Side-chain changes in a minibinder for an SprT-like protein

The target was an SprT-like domain-containing protein from a Nitrososphaerota archaeon.

Target sequence: MVINKHLDPMYRFNDSKIKEMIPKSIIKEIYRKNTHVKQGITRIEESSKMKFPEYYVEPFLPISSTSLEKGNIGALFARTIPVHNKINQNVQIIIQLSAPLVAFGLKGTIQAILAHEFLHYVEFIRKFKKMDILSDEISGTLFESQFADAERIFKPRLIFKYGNKSPQIIRHLKEKFQNHSVDEKLNNKTNKLWIKKRLPLLSISPTDNRTRIPVEALINSKFDEIIIERIKELEDIAKK

Starting binder: SEEARLRRLLSFYRRFLAAARIMLAEGQKFWLDLRTGEFIRDPNKFTPEQYQAIKGRIEEKIRWLERQIAELERQLRKFQ

Here is the predicted structure of the unmutated complex.
């Protein structure tokens, strides 16, 4: 995965090989649904007073290798992942949205998953600042993000405190996580329209080199001071 | 448990410190595997230009790691 200076969320879809692998109707739907993603980001930024990280749409469906032992495909509809930013020579945290999430997800589902990944993002920065980068939170965001929630100290009501849209964000999060995070309609559409059609999958495995980062990038890592200061404030409040 | 978390972090800082010292002494590049916590030697070393650009930051990170290790060792004495 390559991150350029101004990450275009749709940059992977400029590749002609990618466009040949994914039906045009699905690609058009992803572009059309971008308004739901942008609205969700605006709501998150207004309700948290923090900037949403760079994100992109992954043209393939990420699959957890650990789910294969149960005979289920463990779809990872979104992830919060560290990447090497070669321009800045540091580690950057980005949010990956899968093509099936954006194409098949309802507006509320897309926006609930965006908010969920933003919670991972905030917790990731909190732990990464302390170089606590092998914690269950970071491991969970790479492979089993749903279960990483047990290690969070920032509850949704603490993060999404401002503006008139925070109750809606919190309600959507509760609905998705009490049902183990993923809308039944999204799962059914993804199975029928993606998996059974043999559209591209991205296998997430322990031997995948994409989980490796250059140590010089780690040494150079510097997160936005505004976000760091906000996280320190939130840590103080969460302790009380 | 808090003790288990602190011991995990201490182990990681010690491995990071060992790699950083090799980076400084030999110009050796490393990868960190986020899944395993293993520091893996890169087959390539820093070029002289790359090394000069990062040498000071490696030295600063070494000092930071030494301080964190000392503090973690102090905190862990509570669990003896």
């Amino acid at each position: 995965m390559v991150i350029n200076k101004h990450l275009d969320p749709m940059y992977r879809f400029n590749d002609s090989k990618i466009k040949e692998m994914i039906p045009k109707s699905i690609i058009k739907e992803i572009y059309r649904k971008n308004t739901h993603v942008k609205q969700g980001i605006t709501r998150i930024e207004e309700s948290s007073k923090m900037k949403f990280p760079e994100y992109y749409v992954e043209p393939f469906l990420p699959i957890s290798s650990t789910s294969l032992e149960k005979g289920n495909i463990g779809a990872l509809f979104a992830r919060t992942i560290p990447v090497h930013n070669k321009i800045n020579q540091n580690v950057q945290i980005i949010i990956q949205l899968s093509a099936p999430l954006v194409a098949f997800g309802l507006k509320g589902t897309i926006q609930a998953i965006l908010a969920h990944e933003f919670l991972h993002y905030v917790e990731f920065i909190r732990k990464f600042k302390k170089m606590d980068i092998l914690s269950d939170e970071i491991s969970g965001t790479l492979f089993e993000s749903q279960f990483a929630d047990a290690e969070r100290i920032f509850k949704p009501r603490l993060i999404f405190k401002y503006g008139n849209k925070s109750p809606q964000i919190i309600r959507h999060l509760k609905e998705k996580f009490q049902n183990h995070s993923v809308d039944e309609k999204l799962n059914n559409k993804t199975n029928k329209l993606w998996i059974k059609k043999r559209l591209p999958l991205l296998s997430i495995s322990p031997t995948d080199n994409r989980t490796r980062i250059p140590v010089e990038a780690l040494i150079n890592s510097k997160f936005d001071e505004i976000i760091i200061e906000r996280i320190k404030e939130l840590e103080d409040i969460a302790k009380k | 448990s808090e003790e288990a978390r602190l011991r995990r972090l201490l182990s990681f800082y010690r491995r990071f410190l060992a790699a950083a010292r090799i980076m400084l002494a030999e110009g050796q590049k490393f990868w960190l595997d986020l899944r395993t916590g293993e520091f893996i030697r890169d087959p390539n070393k820093f070029t002289p230009e790359q090394y000069q650009a990062i040498k000071g930051r490696i030295e600063e990170k070494i000092r930071w790691l030494e301080r964190q290790i000392a503090e973690l060792e102090r905190q862990l004495r509570k669990f003896q």

All structures and binding outcomes described here were computed by a model, and none was measured.

The first variant combined R57I and I58R in the binder's second helix. Arg57 had hydrogen-bonded to the target's Asn220, while Ile58 only grazed its Ile219. The pair was predicted to impair binding. Both new side chains rested on Ile219, but the hydrogen bond was gone, as was a salt bridge from binder Arg5 to target Asp132. Losing those polar links may have mattered, though neither change was tested alone.

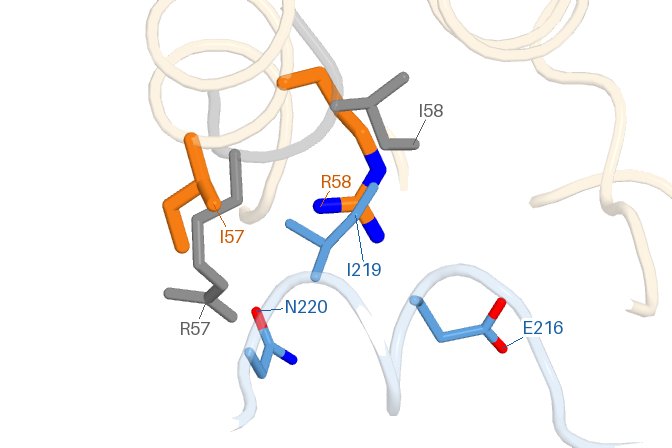
R57I and I58R beside target Glu216, Ile219 and Asn220, with old side chains in gray, new ones in orange and target residues in blue. Throughout, dashed lines are the polar contacts of just the one model drawn; the text goes by what most predictions agree on, which may be fewer bonds.

In the first helix, L9F replaced a leucine that lay against the target's Asp132. This variant was less likely to bind, by the model. Phe9 found no stable partner, and binder Phe12 and Tyr13 lost their packing on target Met131. The bulkier ring probably fitted poorly and unsettled its neighbors.

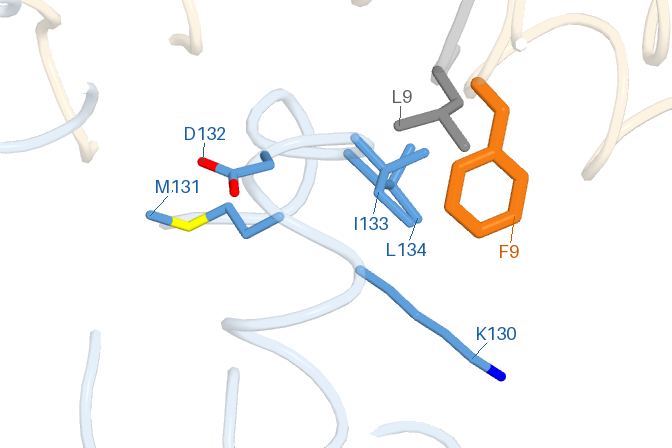
L9F with the target stretch from Lys130 to Leu134.

G37W put a tryptophan in the second strand, where glycine had made only marginal contact with the target's Leu134. The prediction was that this would be harmful. Trp37 reached target Ile133, Leu134 and Ile138, but binder Leu32 lost its hold on Ile133. The added bulk may have displaced existing packing or strained a backbone suited to glycine.

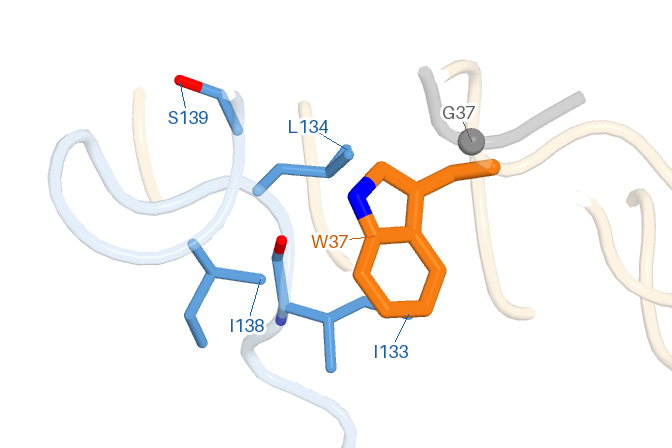
G37W near target Ile133, Leu134, Ile138 and Ser139.

Next came Y13H, at a first-helix tyrosine that leaned on target Met131 and hydrogen-bonded to the backbone of Lys130. It was predicted to be harmless, with no real gain, and the parent sequence stayed as it was. His13 kept the Met131 contact without the hydrogen bond, suggesting that this bond contributed little here.

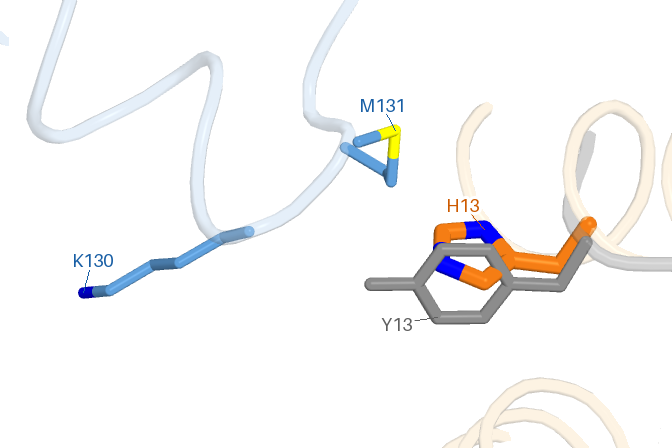
Y13H beside target Lys130 and Met131.

K61M altered a second-helix lysine that lay on the target's Ile219. The model predicted improved binding, and this variant became the parent sequence. Met61 also sat on Ile219, while the Arg5 salt bridge to target Asp132 and the Phe12 contact with target Met131 dropped away. Methionine offers similar reach without a charge, which plausibly suited this hydrophobic surface better.

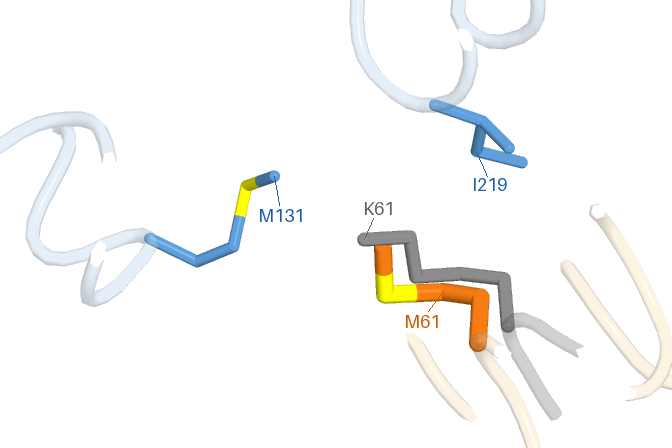
K61M with target Met131 and Ile219.

The binder's Phe39, in the second strand, rested against target Val215 until F39V shortened it. This was predicted to be very harmful. Val39 had no lasting target contact, the binder shifted position, and its Phe16 came away from target Leu218 and Ile219. Some contacts formed elsewhere, but the large ring seems to have been needed to seat the binder around Val215.

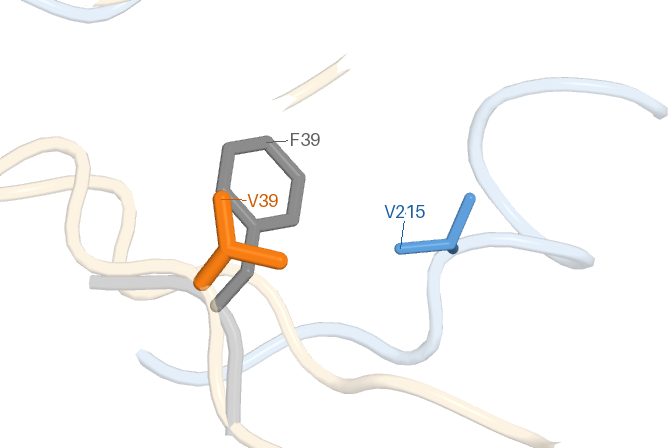
F39V next to target Val215.

L9I and F30M were then made together. Leu9 had touched target Asp132, and Phe30, in the first strand, had both packed against target Val215 and formed a backbone hydrogen bond with it. The resulting variant was less likely to bind, by the model. The replacements kept all of these interactions, although binder Met23 lost touch with target Ile219. The contacts did little to explain the decline, and either change could have caused it.

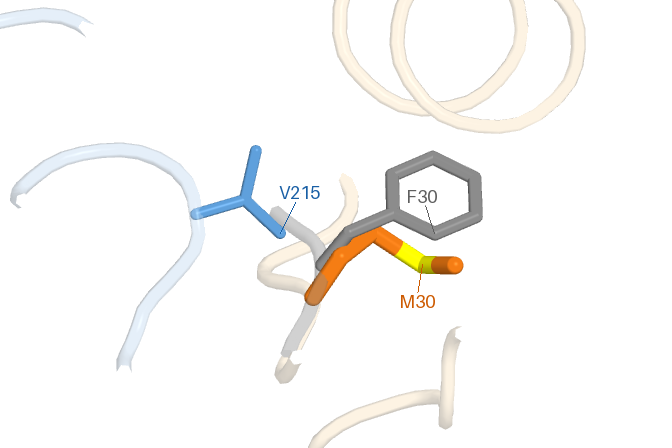
F30M next to target Val215.

M61V returned to the methionine lying on the target's Ile219. Binding was predicted to be impaired. Val61 still touched Ile219, and binder Ile54 and Arg57 joined it there as Met23 withdrew. Together with the lysine result, this suggested that the position favored a side chain both long and nonpolar. Valine is also less comfortable in a helix.

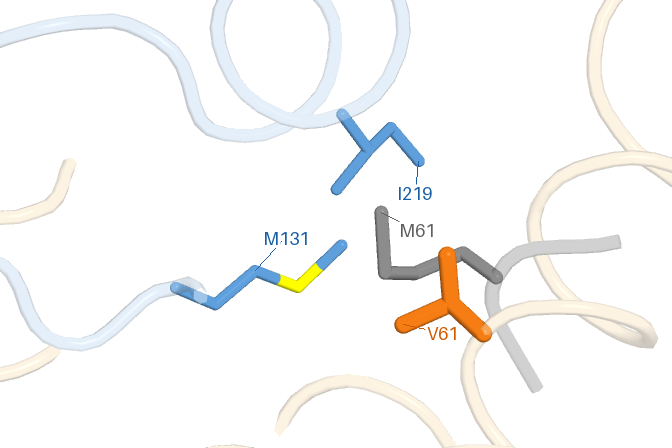
M61V with target Met131 and Ile219.

R15L exchanged a first-helix arginine that just brushed the target's Leu134. It was predicted to be neutral and was not kept. Leu15 made no consistent target contact, so the position probably lay too far out to matter much.

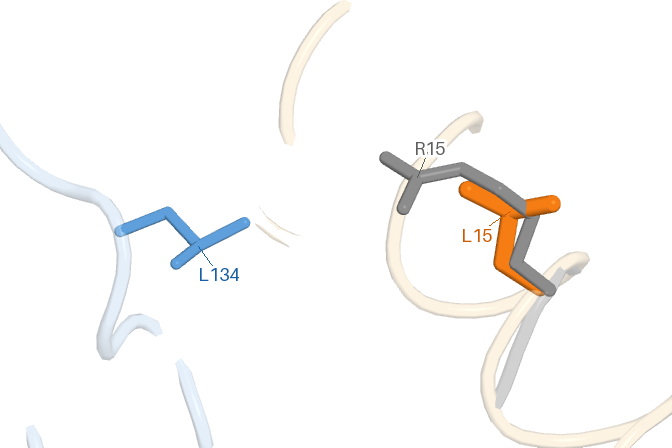
R15L near target Leu134.

The following variant paired Y13R with R35H. Tyr13 had contacted target Met131 and the Lys130 backbone. Arg35, in the loop between the binder's strands, had rested on target Phe143 and Pro206 and hydrogen-bonded to the Pro206 backbone. Together the changes were predicted to be helpful, and both entered the parent sequence. Arg13 hydrogen-bonded to the backbones of Lys130 and Met131, while His35 stayed on Pro206 and gained a hydrogen bond to target Ser139. Binder Met23 also traded target Ile219 for Glu216. Either new polar arrangement could have supplied the benefit.

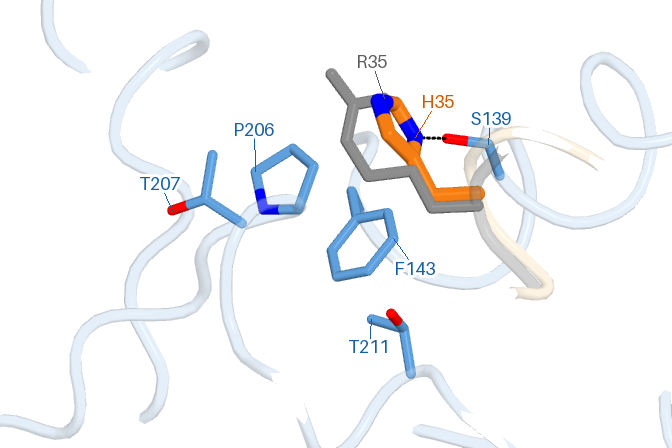
R35H among target Ser139, Phe143, Pro206, Thr207 and Thr211.

I40T changed a second-strand isoleucine that lay against the target's Arg212. The model predicted severely impaired binding. Thr40 scarcely reached the arginine, binder Asp33 lost its salt bridge to it, and binder Phe16 left target Ile219. Arginine has a hydrocarbon stem beneath its charged tip, and isoleucine may have held that stem in place for the salt bridge.

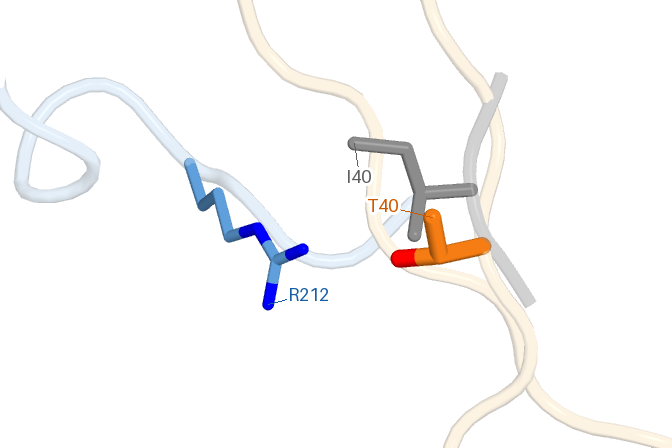
I40T beside target Arg212.

M23Q and F46K introduced polar side chains at a first-helix methionine touching target Val215 and Glu216, and at a loop phenylalanine touching Glu216. This combination was predicted to be harmful. Lys46 gained a salt bridge to Glu216, but Gln23 only skimmed the surface, and binder Phe16 lost target Leu218 and Ile219. The new charge pair may not have repaid the lost nonpolar packing, although the two changes were not separated.

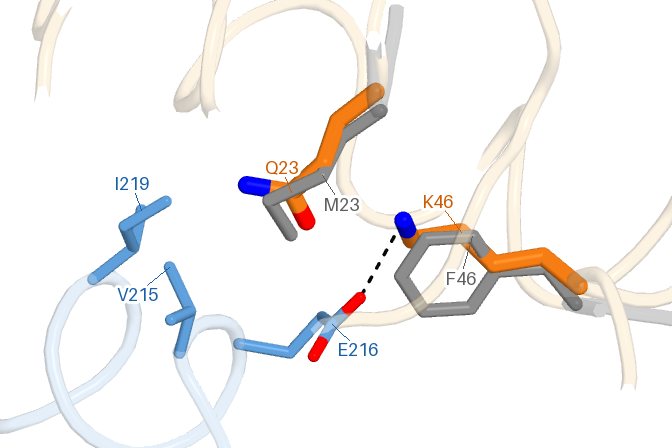
M23Q and F46K around target Val215, Glu216 and Ile219.

D33E lengthened a first-strand aspartate that hydrogen-bonded to target Thr211 and formed a salt bridge with the adjoining Arg212. By the model, the variant was far less likely to bind. Glu33 preserved the salt bridge but lost the Thr211 bond, and binder His35 lost its bond to target Ser139. The charge was unchanged, so the extra carbon probably spoiled a close geometric fit.

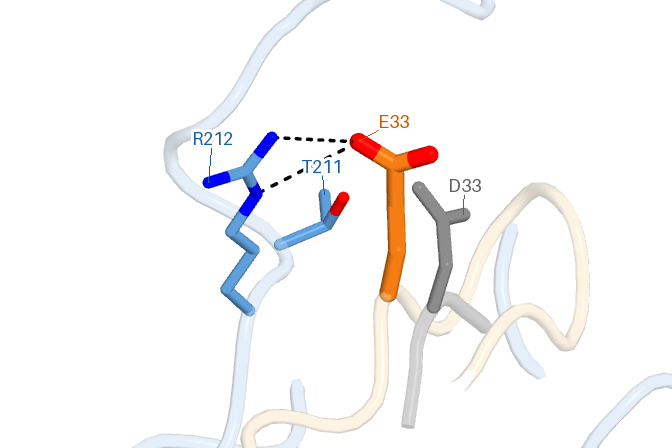
D33E with target Thr211 and Arg212.

Also in the first strand, W31Y replaced a tryptophan spanning the target's Arg212, Ile213 and Pro214. Predicted binding was essentially unchanged, and the parent sequence was retained. Tyr31 missed Ile213 but still covered Arg212 and Pro214, so the smaller aromatic ring apparently sufficed.

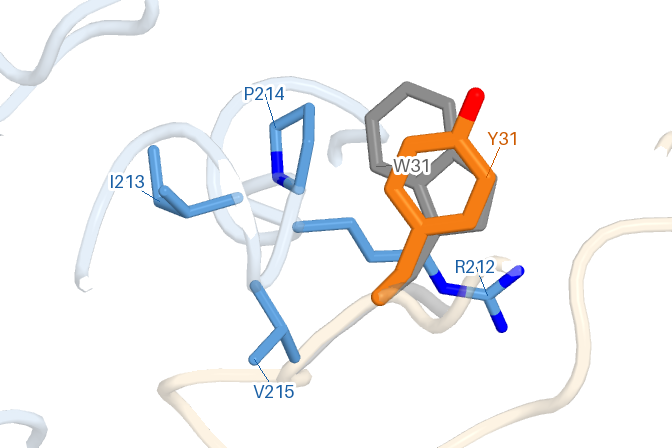
W31Y along the target stretch from Arg212 to Val215.

R13H and H35R were applied together. Arg13 had bonded to the target backbone at Lys130 and Met131, and His35 had touched target Pro206 and bonded to Ser139. The swap was predicted to impair binding. His13 kept both backbone bonds, whereas Arg35 gave up Ser139 for Phe143, Thr207 and a bond to the Pro206 backbone. Since histidine had earlier matched tyrosine at position 13, this roughly undid the previous paired gain. The contacts hinted that His35 mattered, without isolating it.

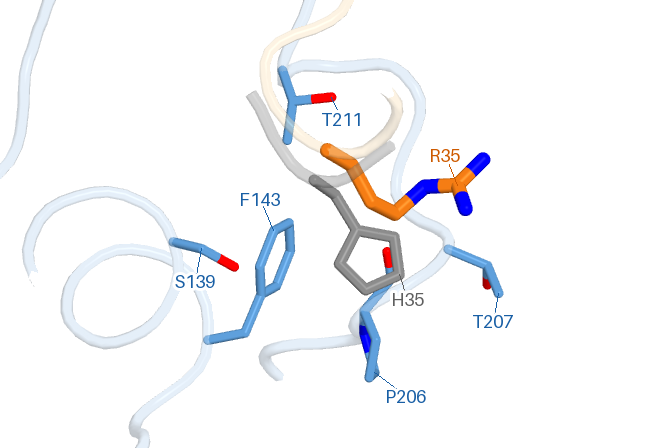
H35R among target Ser139, Phe143, Pro206, Thr207 and Thr211.

R5E reversed a charge early in the first helix. In this parent sequence, Arg5 touched target Leu134 and formed salt bridges with Asp132 and Glu137, despite the nearby positive Arg126 and Lys127. The reversal was predicted to be harmful. Glu5 lay close to the target's Asp132 and Glu151, probably turning attraction into repulsion. Binder Arg8 picked up a salt bridge to Asp132, apparently without making up the loss.

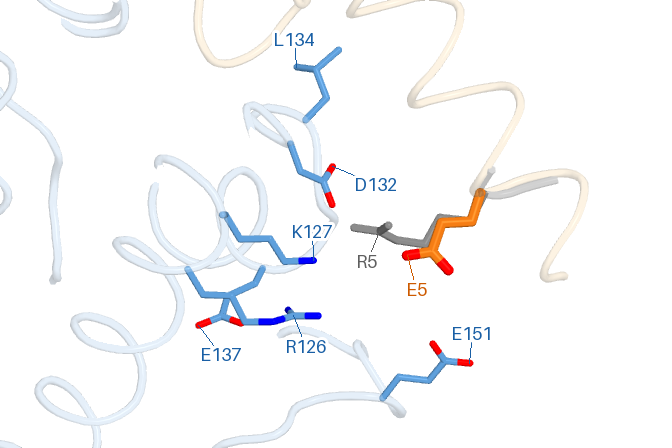
R5E with target Arg126, Lys127, Asp132, Leu134, Glu137 and Glu151.

One helical turn along, R8L replaced an arginine that rested on target Leu134 and formed a salt bridge with Asp136. The model predicted that it would greatly impair binding. Leu8 kept the Leu134 contact but could not pair with the aspartate, and binder Phe16, Met23 and Leu32 each lost packing. The salt bridge likely helped anchor this helix.

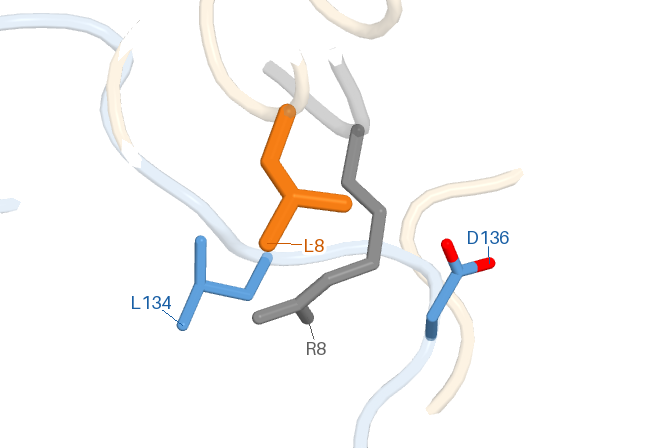
R8L beside target Leu134 and Asp136.

The best design overall carried K61M, Y13R and R35H. It was far more likely to bind than the starting binder, by the model, and its interface was predicted with confidence.

Final binder: SEEARLRRLLSFRRRFLAAARIMLAEGQKFWLDLHTGEFIRDPNKFTPEQYQAIKGRIEEMIRWLERQIAELERQLRKFQ

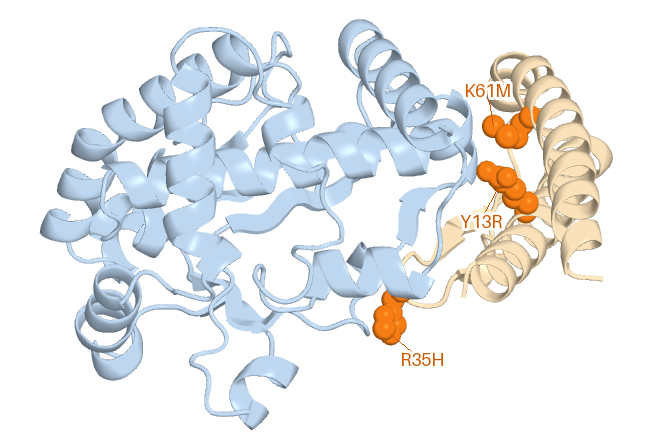
The final complex, with the target in pale blue, the binder in pale orange and side chains that differ from the start as orange spheres.

The predictions favored a binder whose first strand paired with the target backbone at Thr211, Ile213 and Val215, through positions 34, 32 and 30. Around that pairing, they favored a short acid at 33 and isoleucine at 40 for the target's Arg212, an aromatic ring at 31, and phenylalanine at 39 against target Val215. The target's hydrophobic Met131 and Ile219 were best met by a long, uncharged side chain at binder position 61, alongside Phe16, which was never varied.

Toward the edges, the model preferred arginines at binder positions 5 and 8 facing the target's acidic Asp132, Asp136 and Glu137, and it favored Arg13 and His35 as a pair. The changes to avoid, on these predictions, were added bulk at 9 or 37, smaller side chains at 39, 40 or 61, a longer acid at 33, and loss of the positive charge at 5 or 8.